# Shaping a nanobody against a TIGR00266 family protein

The starting design is a 120-residue nanobody that sits against a bacterial TIGR00266 family protein using its framework as well as its three binding loops, the CDRs. All structures and outcomes here are computed, so each verdict comes from a model of the interface and none from an experiment.

Target sequence: MQIELEGNPDFGEARVQLESGEGIRAASGAMNWMQGPISLKARLLGGLGTSLARRVLGGTSLFITEFSADGDSRLALGHAMAGTLVRTTVTSEGLLIAGGAFTACTQGVRLKTRFGGFKAFFSGKGAFFIEAAGEGEVLFGAYGALVEKELDGDLVVDNGHVVAWEHTLDWKLGTAGGLKTTLFSGEGLVMRFSGRGRIWLQTRHLAGTAGWITPFLRG

Starting design: QLQLVETGGGLVKPGGSLRLSCVVSGFTLRVLSDAWVRQAPGKELEWVSDIDYRRDEIYYADSVKGRFTISTDNAKNTLYLQMSSLKPEDTAVYYCARAVEIEEGYNIYWGQGTQVTVSS

In silico complex, binder last:
């Protein structure tokens, strides 16, 4: 299986070449096009919760499509937002990815939904994370430009700008302080990271863009 | 089988105090977080407070900070919300919630709610 990234940094797309017996897993809606004998299987990752949890409508779950090749095939995968698509290797210890940023992973990667906290859950800014661990590669997308940092110390990030981080980083939820929300920051929720590890950030986020646009929309 | 039952709601005058309890029964799972959430008449659910056990942190909504205190009694598997300086705006159905880890993710369990009415 060969994975090539095209269109980066502004409009990243993964082109996947598959042979018979090979497969890849992707977030629902990540497929742009496919060619050749590919079988698809839908899978739900995570729990549904109680009846009240269904009323709250927060993603405790991720829909995954499993693509399996029955012969030489090609598959194009992309993130919903315009921006950089990242390809990186995962280890047994893992990588945490914002639920909306996850795009795809190879078969050796294990996925688990991780609770982001009740405050984040009710804010609507990505109620969960994806833990990707094991042996293989993971693809995730940024909205806008991607900022990769090697952290050794502390970092405060607006929650909507977090794309992914290595498991070695500790994090806590907080607020940005006394200033009220603006068009781009939304609810003022931040993540406070500490430790040593890589972190990936995005220069835009959908809730901020939507908040800026909404006053111009007519009902 | 995990069940959460809220008690301690009722009618209280503005400026008064009230203590809500949430008794959790059923299987013991790896607990990630406990929370209080409320719904005022005709409004959406509003997060009030939570305890994040993985990070050993307590969080409050700005609207209740300094007036409400969340706490637990782990020996009794009970979550509390101490409310003071109550305002008419605090009138709502209050729910407790517990997030627990499962094999491939997490689940959130909710109580049935208890009514709090702040009125003259």
């Amino acid at each position: 299986m060969q994975i090539e990234l095209e269109g980066n940094p502004d409009f990243g797309e993964a082109r996947v070449q598959l042979e018979s017996g090979e497969g890849i897993r992707a977030a629902s809606g990540a497929m742009n096009w496919m060619q050749g004998p590919i079988s698809l299987k839908a899978r739900l990752l995570g729990g549904l919760g109680t009846s009240l949890a269904r009323r709250v409508l927060g993603g405790t779950s991720l829909f995954i499509t499993e693509f399996s090749a029955d012969g030489d095939s090609r598959l194009a995968l992309g993130h919903a937002m315009a921006g950089t698509l990242v390809r990186t290797t995962v280890t047994s210890e893992g990588l945490l990815i914002a639920g909306g940023a996850f795009t795809a992973c190879t078969q050796g990667v294990r996925l688990k939904t991780r609770f982001g906290g009740f405050k984040a859950f009710f804010s609507g800014k990505g109620a969960f994370f994806i833990e990707a661990a094991g042996e293989g590669e993971v693809l995730f997308g940024a909205y806008g430009a991607l900022v990769e940092k090697e952290l050794d110390g502390d970092l405060v990030v607006d929650n909507g700008h977090v794309v992914a981080w290595e498991h070695t980083l500790d994090w806590k939820l907080g607020t940005a302080g006394g200033l009220k929300t603006t068009l781009f920051s939304g609810e003022g929720l931040v993540m406070r990271f500490s430790g040593r590890g890589r972190i990936w950030l995005q220069t835009r986020h959908l809730a901020g863009t939507a908040g800026w646009i909404t006053p111009f929309l007519r009902g | 089988q995990l069940q959460l039952v809220e008690t301690g709601g009722g009618l209280v005058k503005p400026g008064g105090s009230l203590r809500l309890s949430c008794v959790v029964s059923g299987f013991t799972l790896r607990v990630l977080s406990d929370a209080w959430v409320r719904q005022a008449p005709g409004k959406e659910l509003e997060w009030v407070s939570d305890i994040d056990y993985r990070r050993d942190e307590i969080y409050y909504a700005d609207s209740v900070k300094g007036r409400f205190t969340i706490s637990t009694d782990n020996a009794k598997n009970t979550l509390y919300l101490q409310m003071s300086s109550l305002k008419p705006e605090d009138t709502a159905v209050y729910y407790c919630a517990r997030a627990v880890e499962i094999e491939e993710g997490y689940n959130i369990y909710w109580g049935q709610g208890t009514q709090v009415t702040v009125s003259s």

Numbering is sequential along each chain, with no antibody scheme. The target's F115, F118, F121 and F122 form an aromatic patch, covered by binder residues including V37, W47, A99 and I108. CDR2 meets the target strand at W171, K172 and L173, while CDR3 lies along K112 to F115 and the loop around G47. Each mutant is built on, and compared with, the best design so far, called the template.

1. What do R55Q, G105I and I108V do together? Predicted binding is far weaker, and the template stays. In the template, R55 lies against target W171 and K172, G105 grazes target K112 and T113, and I108 rests on the aromatic patch. Valine may cover that patch less fully, but the mutant cannot be placed reliably and no single replacement can be blamed.

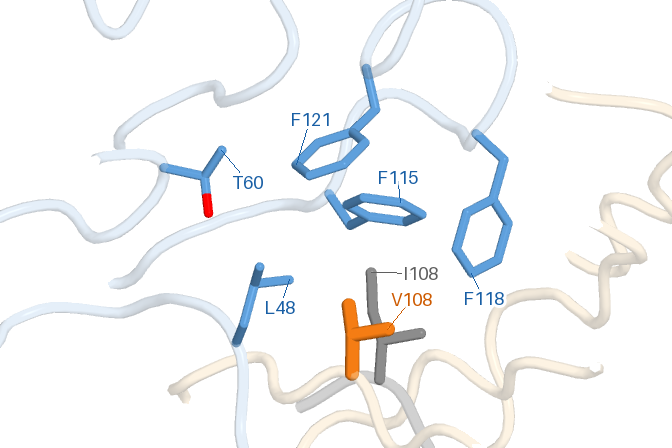
I108V is shown near target F115, F118 and F121, with the old side chain gray, the new one orange and target residues blue. Only one of the repeated predictions is pictured each time, with dashes for its possible hydrogen bonds; only those that persist from model to model count as bonds in the text.

2. Does N107E, in CDR3, make a difference? Predicted binding hardly moves, so it is not kept. The asparagine touches target G47 and G49, whereas glutamate retains only G47. This loop appears to tolerate a nearby negative charge.

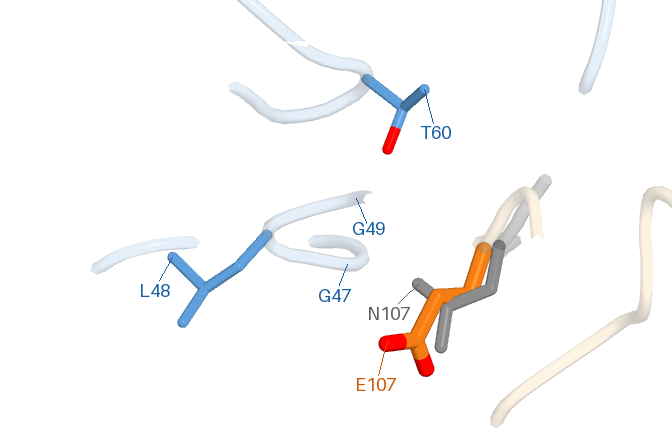
N107E is shown beside target G47, L48, G49 and T60.

3. How does a mutant with A35T, R98N and Y106L fare? It is predicted to bind more weakly and is dropped. The template's A35 contacts target F118, which R98 only brushes, and Y106 spreads over target T113, R114, F115 and F128. Losing the ring or crowding F118 could be costly, though the mutant's placement is too uncertain to tell.

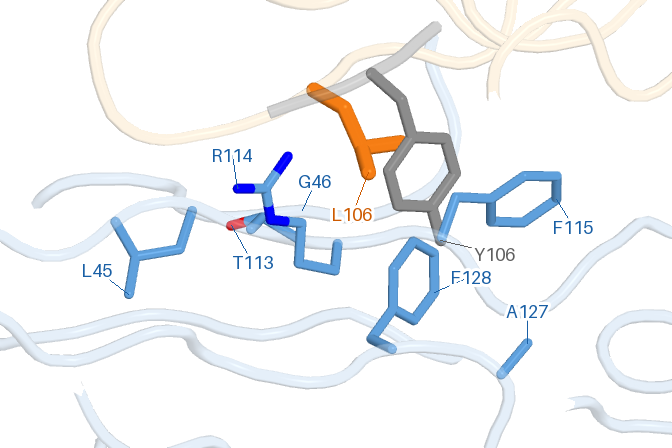
Y106L is shown among target T113, R114, F115 and F128.

4. What follows from D50L, in CDR2? Predicted binding weakens, and the template is unchanged. D50 sits against target F118 and hydrogen-bonds to the backbone of target K119. Leucine is similar in size, but its side chain cannot make that bond. This is a plausible cause, although there is no dependable model of the new contacts.

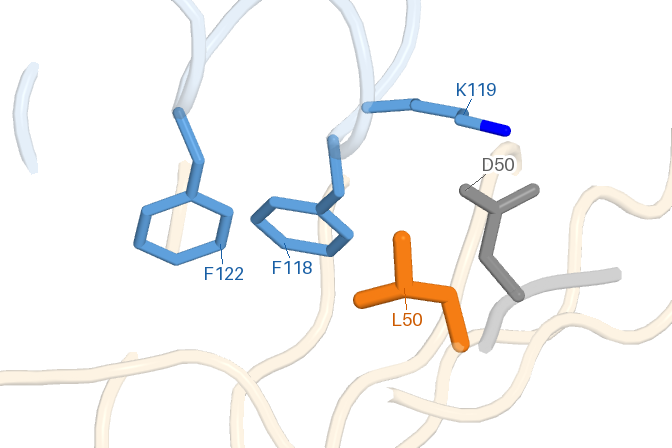
D50L is shown with target F118, K119 and F122.

5. What about L32I, in CDR1? Predicted binding is stronger, and this mutant becomes the template. Leucine scarcely reaches target F115, while isoleucine settles against it and the binder's neighbouring S33 loses its contact there. Branching closer to the backbone probably fits the ring better.

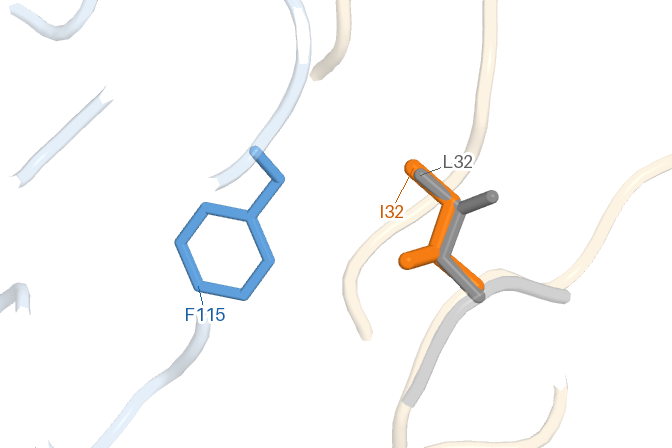
L32I is shown next to target F115.

6. Do D34N, E57D and Y106F change anything? Predicted binding is about the same, and none is kept. Binder position 34 stays at the fringe of target F118, and D57 preserves the salt bridge to target K172. F106 gives up target T60 but still covers T113, R114, F115 and F128, suggesting that the tyrosine hydroxyl is dispensable.

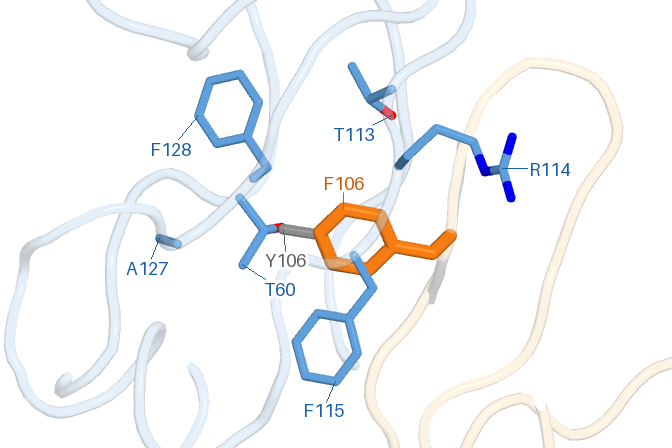
Y106F is shown with target T60, T113, R114, F115 and F128.

7. What happens with R55W, E57K and N107R? Predicted binding becomes far stronger, and all three enter the template. W55 keeps the hydrogen bond to target W171's backbone and extends its packing from W171 and K172 to L173. K57 forfeits the salt bridge to target K172, while R107 gains a hydrogen bond to target L48's backbone. A broad indole ring plausibly suits the strand's nonpolar surfaces, but the three contributions cannot be separated.

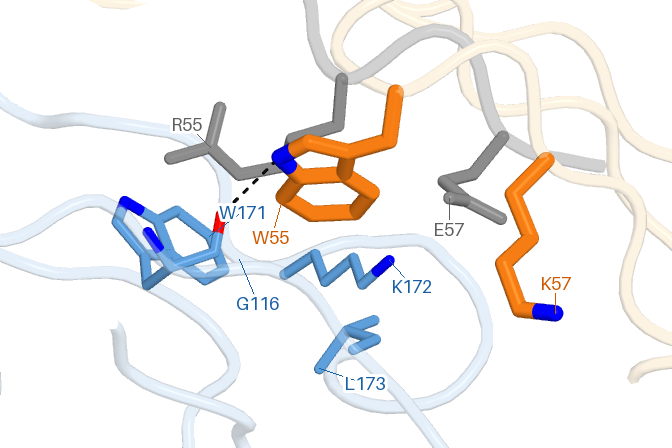
R55W and E57K are shown by target W171, K172 and L173.

8. Does L29G, in CDR1, matter? Predicted binding stays level, so the template keeps its leucine. Neither residue holds a lasting contact with the target, and the contact shifts elsewhere have no evident net effect.

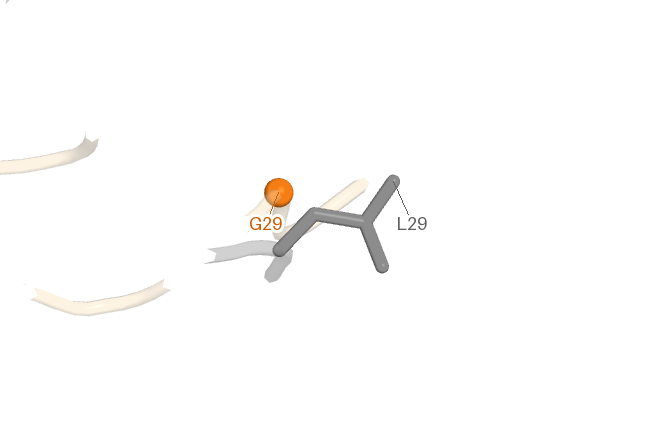
L29G is shown with no target residue close enough to draw.

9. What if L29G comes with R30K and D56N? Again predicted binding is little changed, and the template stands. None of these positions engages the target steadily, before or after. The binder's R107 loses its hydrogen bond to target L48, which hints that this bond is not essential.

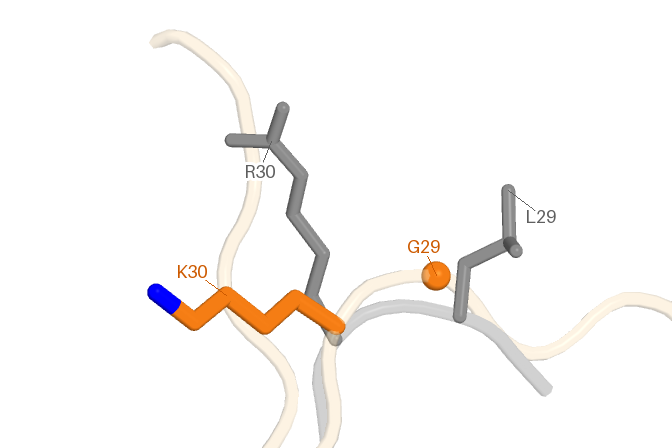
L29G and R30K are shown without any nearby target residue.

10. Where do S33A, W55R and K57E lead? Predicted binding falls sharply, and the mutant is discarded. A33 touches target F118 as serine does, and E57 restores the salt bridge to target K172. R55, however, lacks the tryptophan's contact with target L173 and its hydrogen bond to W171. The recovered charge pair apparently cannot offset the other changes.

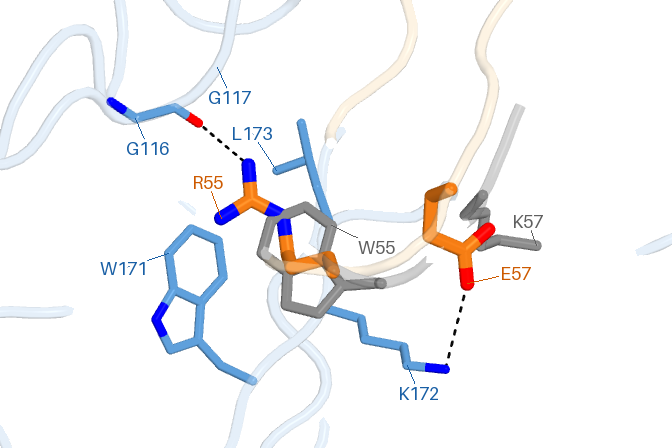
W55R and K57E are shown against target W171, K172 and L173.

11. How does CDR3 take R98M, G105Q and I108L? The mutant has weaker predicted binding and is set aside. Position 98 remains marginal to target F118, Q105 adds hydrogen bonds to target L111 and T113, and L108 stays on the aromatic patch while bonding through its backbone to target G47 and G49. In CDR2, though, W55 loses its bond to target W171, and Y59 its packing against target L173. Gains in one loop may come at the expense of another loop's fit.

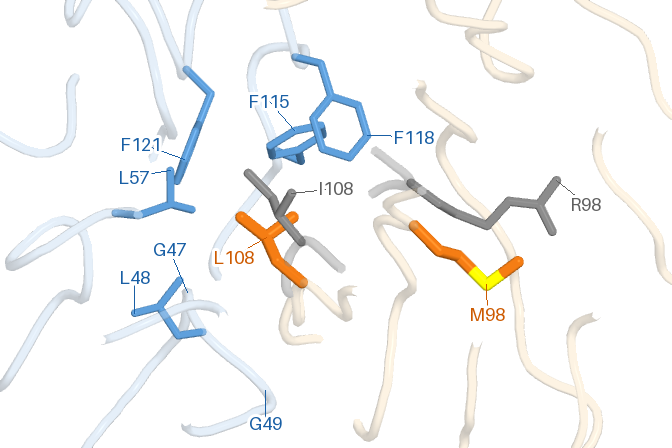
I108L and R98M are shown with target G47, G49, F115, F118 and F121.

12. What comes of L29G, D56N and I102D? Predicted binding strengthens, and all three join the template. Positions 29 and 56 still make no steady contact, and D102 only skims target K112. Nearby, the binder's E101 trades its salt bridge with target K112 for packing on R114 and a hydrogen bond to F115's backbone. Because L29G and D56N appear in earlier neutral mutants, I102D may be acting indirectly, but it is not tested alone.

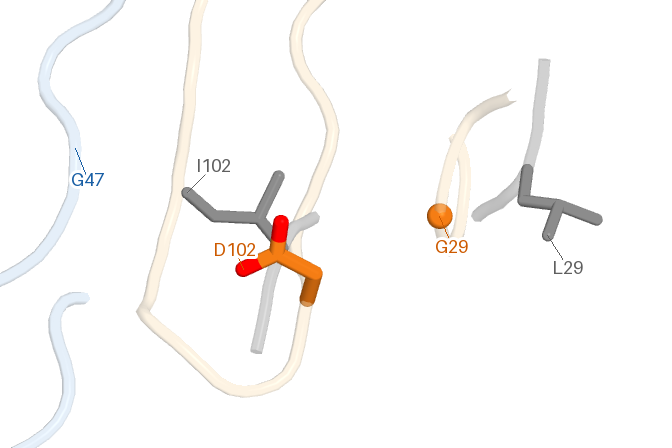
I102D and L29G are shown with target G47.

13. What does G105Q do by itself? It leaves predicted binding much as it is and is not adopted. Glycine barely reaches the target, whereas glutamine touches target G46 and hydrogen-bonds to its backbone. The binder's E101 meanwhile loses its salt bridge to target R114, so gains and losses may cancel.

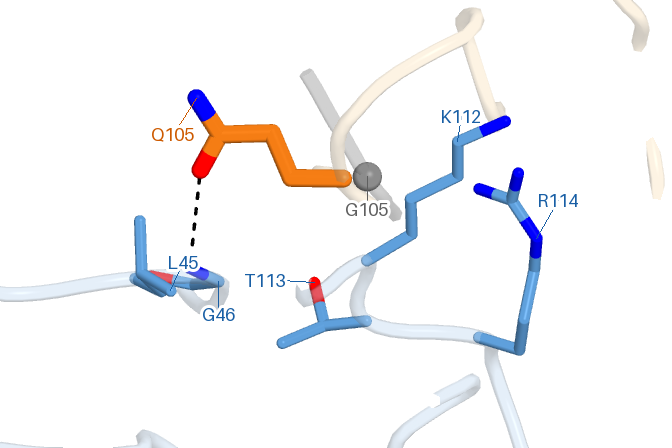
G105Q is shown near target G46, K112, T113 and R114.

14. What is the effect of W55R, N56G and I58P in CDR2? Much weaker binding is predicted, and the template holds. R55 touches target L173 but loses W171 and K172, and the binder's Y59 loses its hydrogen bond to L173. Positions 56 and 58 have no steady contacts in either design, yet glycine and proline could alter the loop's shape.

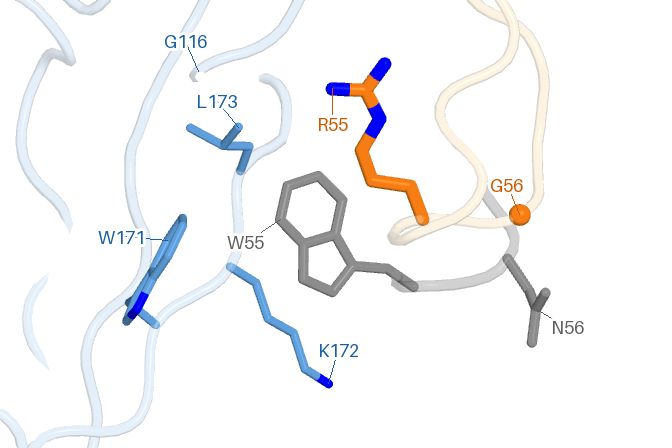
W55R and N56G are shown beside target W171, K172 and L173.

15. How about W55R, Y106D and R107K? Predicted binding drops steeply, and none carries forward. R55 retains only target K172, and K107 loosens the contact with target G47. D106 forms a salt bridge to target R114 but no longer packs against T113 or F128. Lost aromatic packing in both loops probably outweighs the new charge pair.

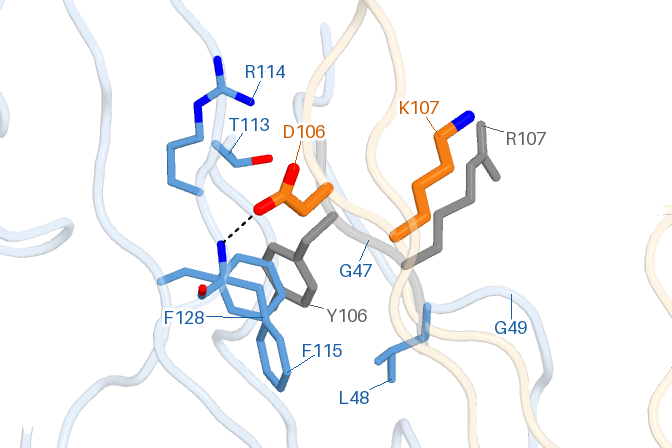
Y106D and R107K are shown with target G47, T113, R114, F115 and F128.

16. What results from V31T, W55Y and R107K? This mutant is predicted to bind far more weakly and is rejected. Position 31 makes no steady contact, and K107 again only brushes target G47. Y55 keeps the hydrogen bond to target W171 but packs against K172 alone. The smaller ring may be unable to span the strand, although the lysine could share the blame.

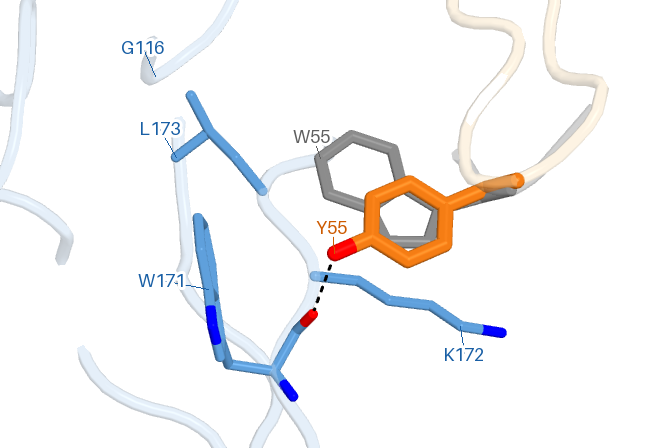
W55Y is shown by target W171, K172 and L173.

17. Does E101D, in CDR3, shift the result? Predicted binding is essentially unchanged, and the template keeps E101. The shorter aspartate loses packing on target R114 and the bond to F115's backbone, but forms salt bridges with both K112 and R114. Either acid seems to suit this basic spot.

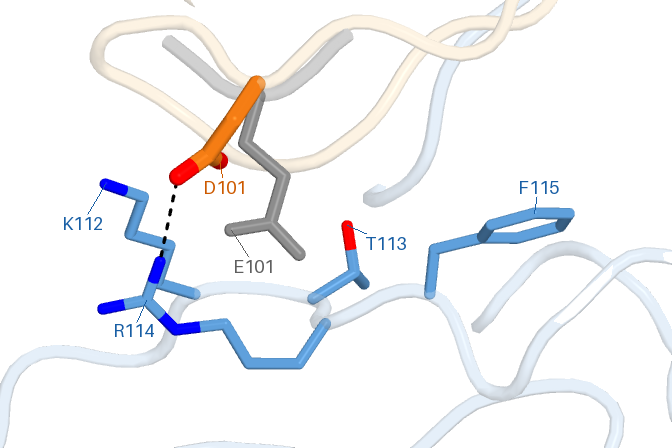
E101D is shown with target K112, T113, R114 and F115.

The best design overall is mutant 12, which carries L29G, L32I, R55W, D56N, E57K, I102D and N107R. Its predicted binding is far stronger than the starting design's, and its interface is modelled with confidence.

Final design: QLQLVETGGGLVKPGGSLRLSCVVSGFTGRVISDAWVRQAPGKELEWVSDIDYRWNKIYYADSVKGRFTISTDNAKNTLYLQMSSLKPEDTAVYYCARAVEDEEGYRIYWGQGTQVTVSS

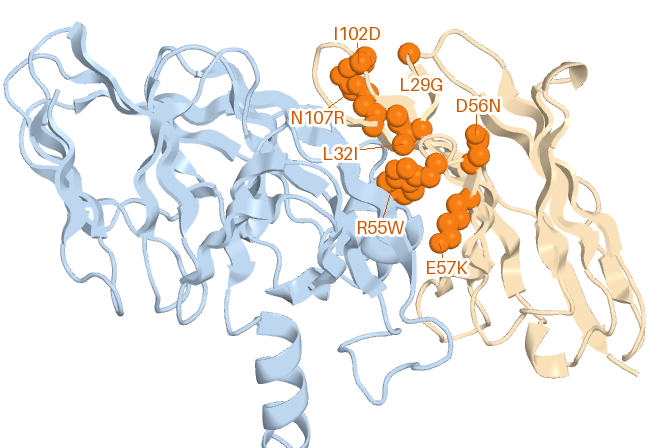
The final complex is shown with the target pale blue, the binder pale orange and side chains that differ from the start as orange spheres.

For this target, the predictions favor a largely nonpolar cover over its F115, F118, F121 and F122. The binder supplies it through alanines at 35, 97 and 99, I108, and framework residues V37, L45, W47 and W110, though most of these are never varied. Single replacements support isoleucine over leucine at binder position 32 and aspartate over leucine at 50.

Along the target's W171 to L173, the predictions favor tryptophan at binder position 55, with Y59 alongside. Every mutant that removes this tryptophan has far weaker predicted binding, although each carries other replacements too. Along the target's K112 to F115, the favored designs have an aromatic ring at binder position 106 and an acid at 101, while the binder's K57, D102 and R107 are supported only in combination. The models argue against exchanging broad aromatic packing for a salt bridge, and against adding CDR3 contacts at the cost of CDR2's fit.